Fitting a nanobody to a YgiT-type zinc finger protein

The chemical problem at this site is that greasy and charged side chains sit close together, so a binder has to cover nonpolar surface without stripping water from charges it cannot pair. The target is a bacterial YgiT-type zinc finger domain-containing protein. All structures and binding effects here come from a computer model's assessment of the interface, not from measurement.

Target sequence: MKCLYCDGQMERKLSTYTINRKGFHLYLEEIPAYVCTRCGEKAYDEDEVESIQNMIKKLEEDISKVRATI

Starting nanobody: QVQLVESGGGLVQAGGSLRLSCAVSGRTDSIYEMGWFRQAPGKEREFVATIRWSDGRTLYADSVKGRFTISRDTAKNMVFLQMNSLKIEDTALYYCAVVELDGGFYFRSPRLYDYWGQGTQVTVSS

Backbone model:
């Protein structure tokens, strides 16, 4: 599998998925990814990344509910 | 909430040029990447170009490389698509889209984009 940005080889490995927003920071360790050995860009399987993004959106909704209660 | 407004579409002769604009409003401090997609009648929405918000890194569909240029203005929260050497097959409804979370290379997939504009029509005539 080739990197779309630099044409380097992609390596299947565990990586940290980082989210930084106003009001919270999240680090998801050991997330499977393809990582370019030349430039470090990441690729995910489409279903994997959609699952992660949906989980984070749900978390944001829940955090908002907690803040509104206080 | 993020709102997107496209502009700049129209009718143009083959070989001509158009410049599309997309203005982003609302929660603009969370933009990760922006892109242009297009949909011709009877076809699925397809990737055209994307730009990484933080560093301006770009990807293009093979069908538009060398003819289209995506750019951004982070101060005005705008993204642009300069379309040169237009072909009849470029006729489509063009959409601007935003994703707030890192999706890796799959920013070429429309299903990962969180917010979409209503689109602007580009029609290329012979």
């Amino acid at each position: 599998m080739k990197c779309l940005y630099c044409d380097g080889q992609m390596e299947r490995k565990l990586s940290t998925y980082t989210i930084n927003r106003k009001g919270f920071h999240l680090y998801l360790e050991e997330i499977p990814a393809y990582v370019c050995t030349r430039c470090g860009e990441k690729a995910y399987d489409e279903d994997e990344v959609e699952s992660i993004q949906n989980m984070i959106k749900k978390l944001e909704e829940d955090i908002s509910k907690v803040r509104a209660t206080i | 909430q993020v709102q997107l407004v496209e502009s700049g579409g129209g009718l143009v002769q083959a070989g001509g040029s158009l410049r599309l604009s997309c203005a982003v409003s609302g929660r603009t401090d969370s933009i990760y990447e922006m892109g242009w997609f297009r949909q011709a009648p009877g076809k699925e929405r397809e990737f055209v170009a994307t730009i990484r918000w933080s560093d301006g890194r770009t990807l293009y569909a093979d069908s538009v490389k060398g003819r289209f240029t995506i750019s951004r203005d982070t101060a005005k929260n705008m993204v642009f698509l300069q379309m040169n050497s237009l072909k009849i097959e470029d006729t489509a409804l063009y959409y601007c889209a935003v994703v707030e979370l890192d999706g890796g290379f799959y920013f070429r997939s429309p299903r990962l984009y969180d917010y979409w504009g209503q689109g602007t029509q580009v029609t290329v005539s012979s």

Numbering runs sequentially along each chain, not by an antibody scheme. Initially, the nanobody's CDR1 meets target R21, CDR2 meets L4, Y5 and E41, and CDR3 stretches from the target's N-terminus across its strands to the helix carrying E46 through K57. Each variant is built on the current lead, the best design so far, and compared with it. Swaps are always in the binder.

1. D102L and Y106D both change CDR3, where D102 lies against target Y17 with a backbone hydrogen bond and Y106 rests on target Y44 and D45. The variant ranks better and becomes the current lead. L102 nestles among target Y17, Y44, V49 and I52, while D106 only grazes L4. Filling that nonpolar pocket with leucine is the likely gain, though the two swaps are not separated.

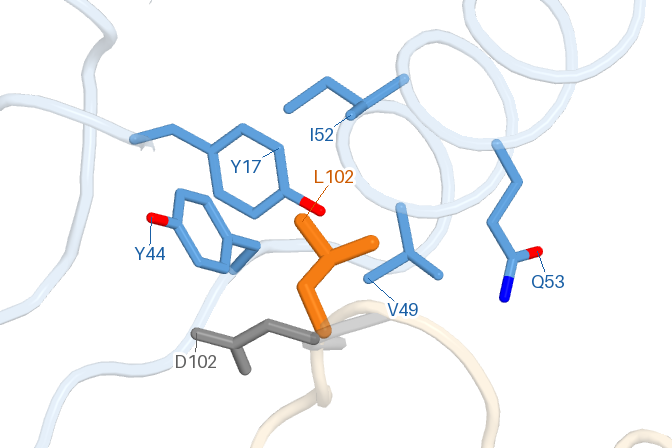
D102L with target Y17, Y44, V49, I52 and Q53, showing the old side chain in gray, the new in orange and target residues in blue. Here and below, any dashes link polar atoms that lie close in one sampled model; some don't hold up in repeat predictions, and the text doesn't count them.

2. Next come E100D and F107W in CDR3. E100 makes a backbone hydrogen bond to target Q53, and F107 brushes target L4, Y5 and E41. Predicted affinity decreases, so neither swap is kept. D100 retains the bond and adds a salt bridge to target R21, while W107 leans on target L4, which binder R108 no longer contacts. The shorter acid or the larger ring may fit the loop less well.

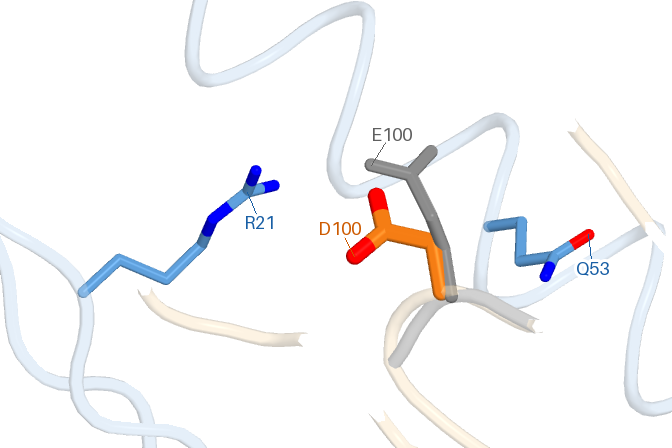
E100D beside target R21 and Q53.

3. Y32F alters a CDR1 residue that skims target E41 and K42, and D114Y replaces a CDR3 residue hydrogen-bonded to target Q53. The modelled interaction gets weaker, and the lead stands. F32 has no stable contact, and Y114 lies against target K57. An acid plausibly suits that lysine's neighborhood better, but losing the hydroxyl at 32 could also matter.

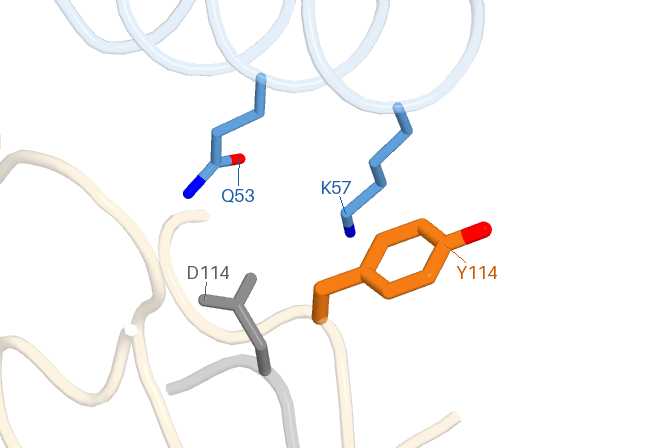
D114Y near target Q53 and K57.

4. D29Q is paired with G104I. In CDR1, D29 forms a salt bridge with target R21 and hydrogen-bonds to the K22 backbone; in CDR3, G104 lightly meets target A43, Y44 and V49. This pair ranks worse and is dropped. I104 reaches target V49, but Q29 keeps only faint contact with R21 and K22, and binder F105 loses contact with target A43 and D45. The missing charge pair or crowding by isoleucine could be responsible.

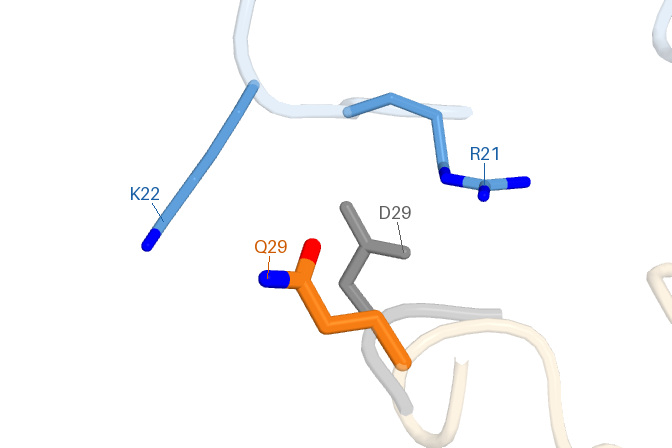
D29Q with target R21 and K22.

5. E33L in CDR1 and R52Q in CDR2 replace residues that hydrogen-bond to target Y5, with R52 also pairing with target E41. Predicted affinity is essentially unchanged, and the lead stays. Q52 still bonds to Y5 and lies against it, whereas L33 hardly reaches it. The lost salt bridge seems dispensable, or is offset by new packing around Y5.

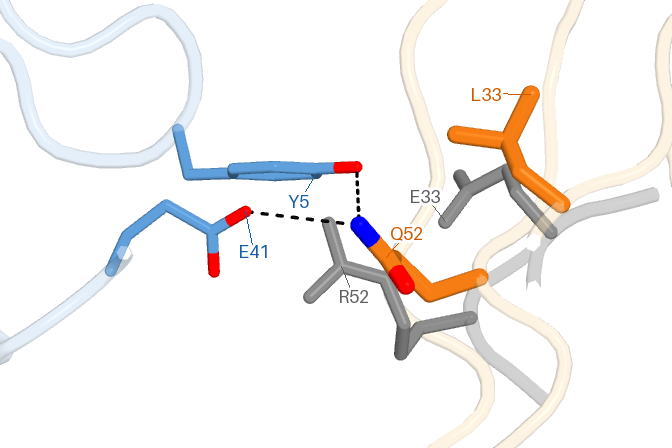
R52Q and E33L around target Y5 and E41.

6. L101F comes with G104V. L101 sits among target I19, R21, Q53 and I56, with a backbone hydrogen bond to Y17, and G104 has only its glancing contacts. The swaps are predicted to improve binding, and both carry forward. F101 preserves the leucine's contacts and extends to target K57, while V104 meets V49. Fuller nonpolar coverage probably helps, although isoleucine also reaches V49 in variant 4, so that contact alone guarantees nothing.

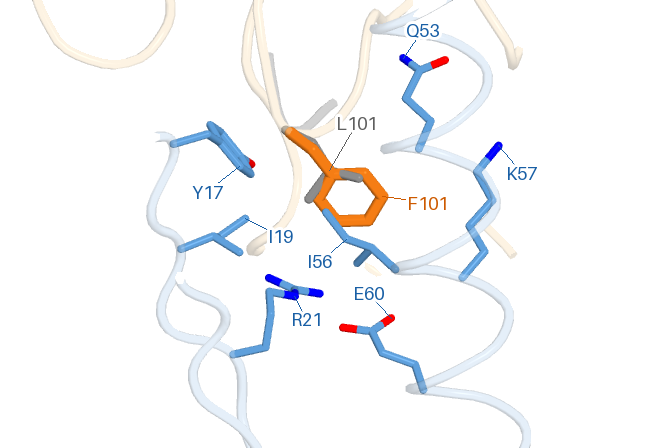
L101F among target Y17, I19, R21, Q53, I56, K57 and E60.

7. L102D and V104S put polar groups where L102 occupies the target's Y17/Y44/V49/I52 pocket and V104 touches V49. The modelled interaction gets much weaker, and both are discarded. D102 now lies by target T18, I19 and N20, and S104 hydrogen-bonds to target E41 and the K42 backbone. Binder D29 also loses its salt bridge to target R21. The new polar contacts apparently cannot repay leaving the pocket.

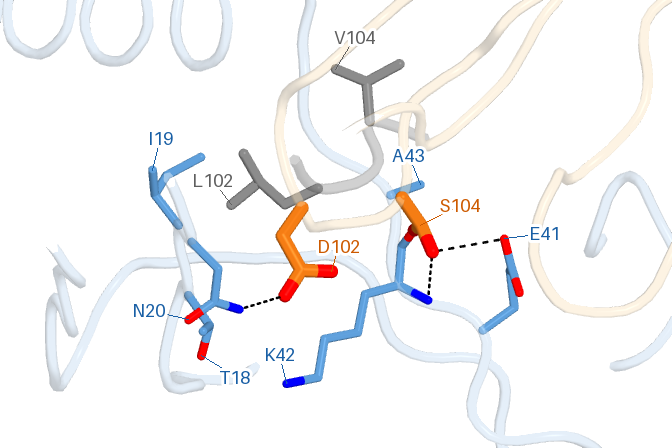
L102D and V104S, with the old binder overlaid on the new pose, near target T18, I19, N20, E41, K42 and A43.

8. D106A alone trims an aspartate that, in the current lead, rests against target L4. It ranks worse, so D106 remains. Alanine scarcely reaches L4, and new contacts from binder F105 to target Y34 and Y44 do not compensate. Aspartate may contribute through its reach or its effect on loop shape.

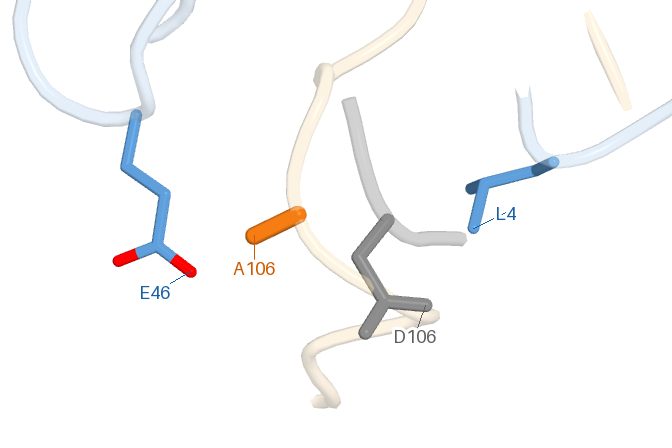
D106A beside target L4 and E46.

9. V99L and F105Y change two CDR3 residues: V99 grazes target Q53, and F105 lies against target M1, L4, M10 and A43. Predicted affinity increases, making this the current lead. L99 remains peripheral, while Y105 keeps M1, L4 and M10 and hydrogen-bonds to the target's K2 backbone. A ring that adds a polar anchor to its packing is the likelier explanation, but an indirect effect of L99 is possible.

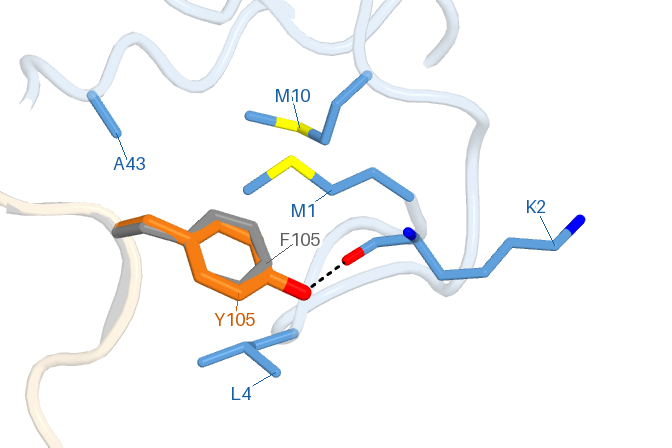
F105Y with target M1, K2, L4, M10 and A43.

10. L102D and D106L exchange the pocket leucine with an aspartate that now just brushes target L4. The variant ranks far worse and is set aside. The pose shifts: L106 spreads over target M1, L4, Y34, A43, Y44 and D45, and binder F101 gains contact with Y17, Y44 and V49. D102 has only a backbone hydrogen bond to target Y17. Since composition is unchanged, where the leucine sits appears to matter greatly.

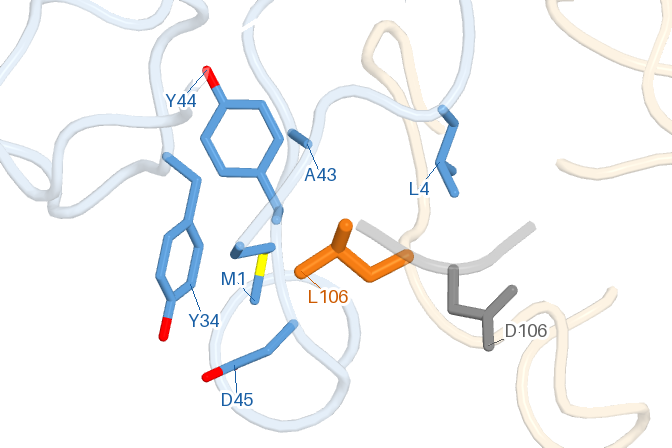
D106L among target M1, L4, Y34, A43, Y44 and D45.

11. L59F and L102Y put rings in place of two leucines, L59 of CDR2 against target L4 and Y5, and L102 in the pocket. This is predicted to impair binding severely, so both leucines stay. F59 keeps the same partners, but Y102 holds on to target Y17 and loses Y44, V49 and I52. Tyrosine is probably too large or too polar for the pocket, though F59 may share the blame.

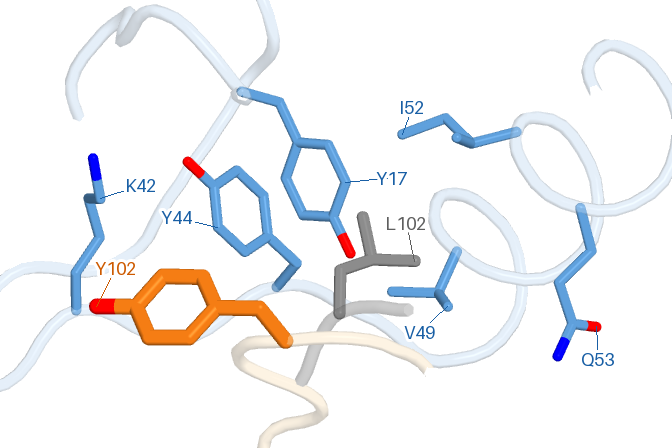
L102Y with target Y17, K42, Y44, V49, I52 and Q53.

12. T58L changes a CDR2 residue at the edge of target Y5, and L102I changes the branching of the pocket residue. The ranking is about level, and the lead is retained. L58 stays marginal, while I102 contacts target Y17, Y44, V49 and I52 just as leucine does. The pocket seems to accept either aliphatic shape.

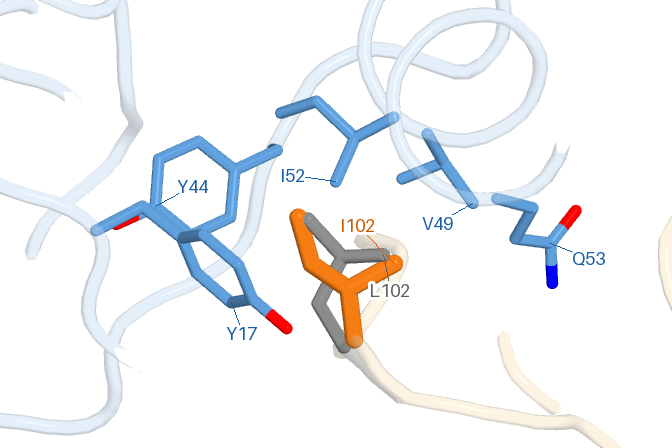
L102I with target Y17, Y44, V49, I52 and Q53.

13. L59I is combined with F101Q. L59 covers target L4 and Y5, and F101 spans target I19, R21, Q53, I56 and K57. Predicted affinity decreases sharply, and neither swap survives. The model cannot place this binder reliably, so there are no new contacts to interpret. Losing the ring's broad packing is a reasonable suspect, but L59I is not cleared.

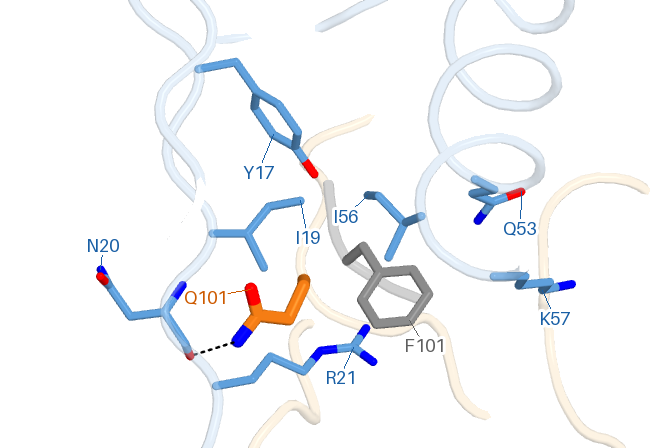
F101Q with target Y17, I19, N20, R21, Q53, I56 and K57.

14. E100D is now tried by itself. In the current lead, E100 has a salt bridge to target K57 as well as its backbone hydrogen bond to Q53. The modelled interaction gets far weaker, so glutamate stays. D100 keeps the backbone bond but lacks the salt bridge, and binder Y105 loses contact with target L4. Glutamate's extra methylene probably supplies reach or supports the loop's position, which would also fit variant 2.

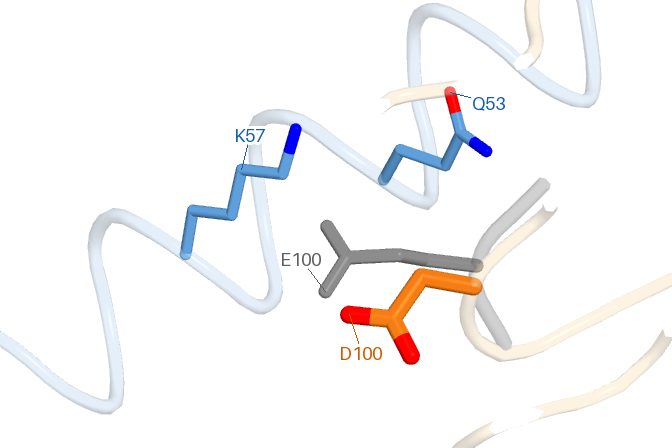
E100D beside target Q53 and K57.

15. F107N puts a small amide in place of a ring that now rests on target Y5. The variant ranks better and takes over as the current lead. N107 hydrogen-bonds to Y5 and binder Y105 gains contact with target Y34, although binder R111 loses its salt bridge to target D47. A small polar partner seems to suit this spot better than bulk, consistent with the tryptophan in variant 2.

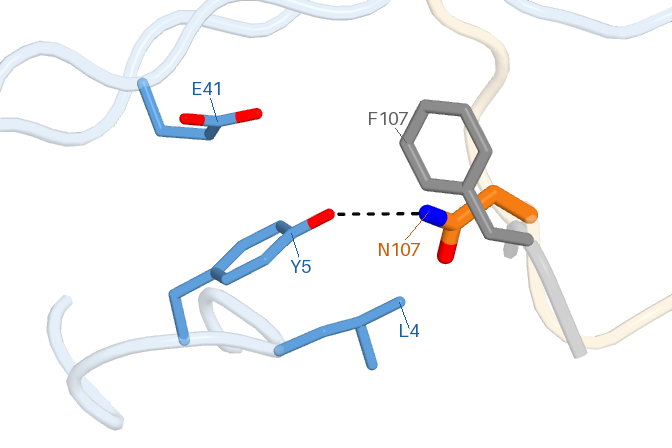
F107N near target L4, Y5 and E41.

16. L112P replaces a CDR3 leucine lying along the target helix at E46, V49 and E50. Predicted binding hardly changes, and the swap is not adopted. P112 gives up that packing for a backbone hydrogen bond to target Q53, while binder S109 bonds to target E46 and R111 regains D47. These gains and losses may roughly cancel.

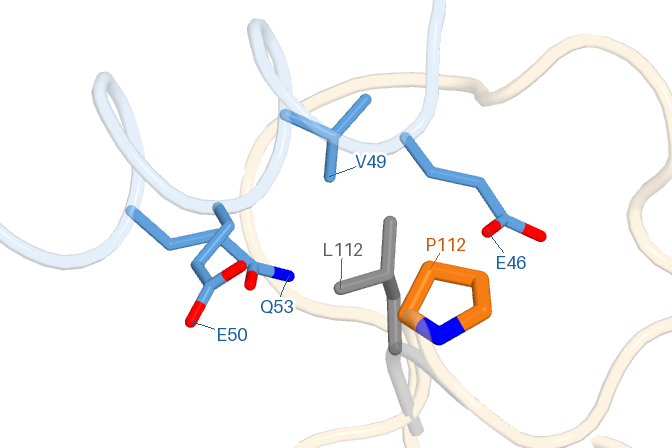
L112P along target E46, V49, E50 and Q53.

The best design overall is variant 15, which carries V99L, L101F, D102L, G104V, F105Y, Y106D and F107N, all in CDR3. It ranks far better than the starting nanobody, and its interface is predicted with confidence.

Final sequence: QVQLVESGGGLVQAGGSLRLSCAVSGRTDSIYEMGWFRQAPGKEREFVATIRWSDGRTLYADSVKGRFTISRDTAKNMVFLQMNSLKIEDTALYYCAVLEFLGVYDNRSPRLYDYWGQGTQVTVSS

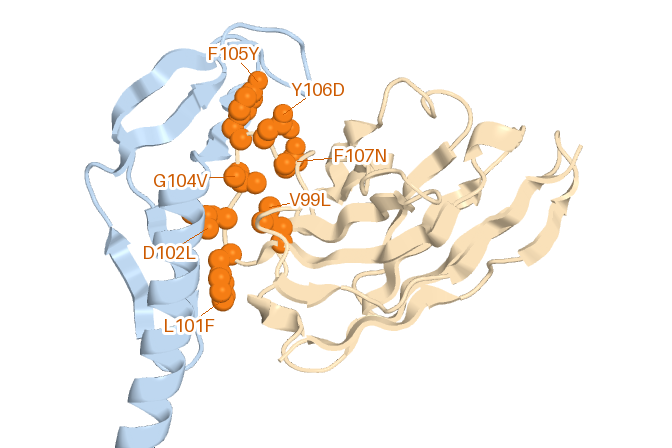
The whole final complex, with the target in pale blue, the binder in pale orange and side chains that differ from the start as orange spheres.

For this target, the predictions favor a nonpolar CDR3 center. That means phenylalanine at binder position 101 between target I19 and the helix, leucine or isoleucine at 102 in the Y17/Y44/V49/I52 pocket, and valine at 104 against V49. Tyrosine at 105 covers target M1, L4 and M10 while bonding to the K2 backbone. These preferences are inferred from paired swaps, with the most consistent evidence at 102.

Around that center, single swaps favor specific polar residues in the binder: glutamate over aspartate at 100 near target K57, aspartate over alanine at 106, and asparagine over phenylalanine at 107 beside target Y5. Binder D29 and D114, which pair with target R21 and K57, also look worth keeping, while positions 33, 52, 58 and 112 tolerate the swaps tried. The predictions argue most strongly against aspartate or tyrosine at 102, a shortened acid at 100 and, less certainly, glutamine in place of the ring at 101.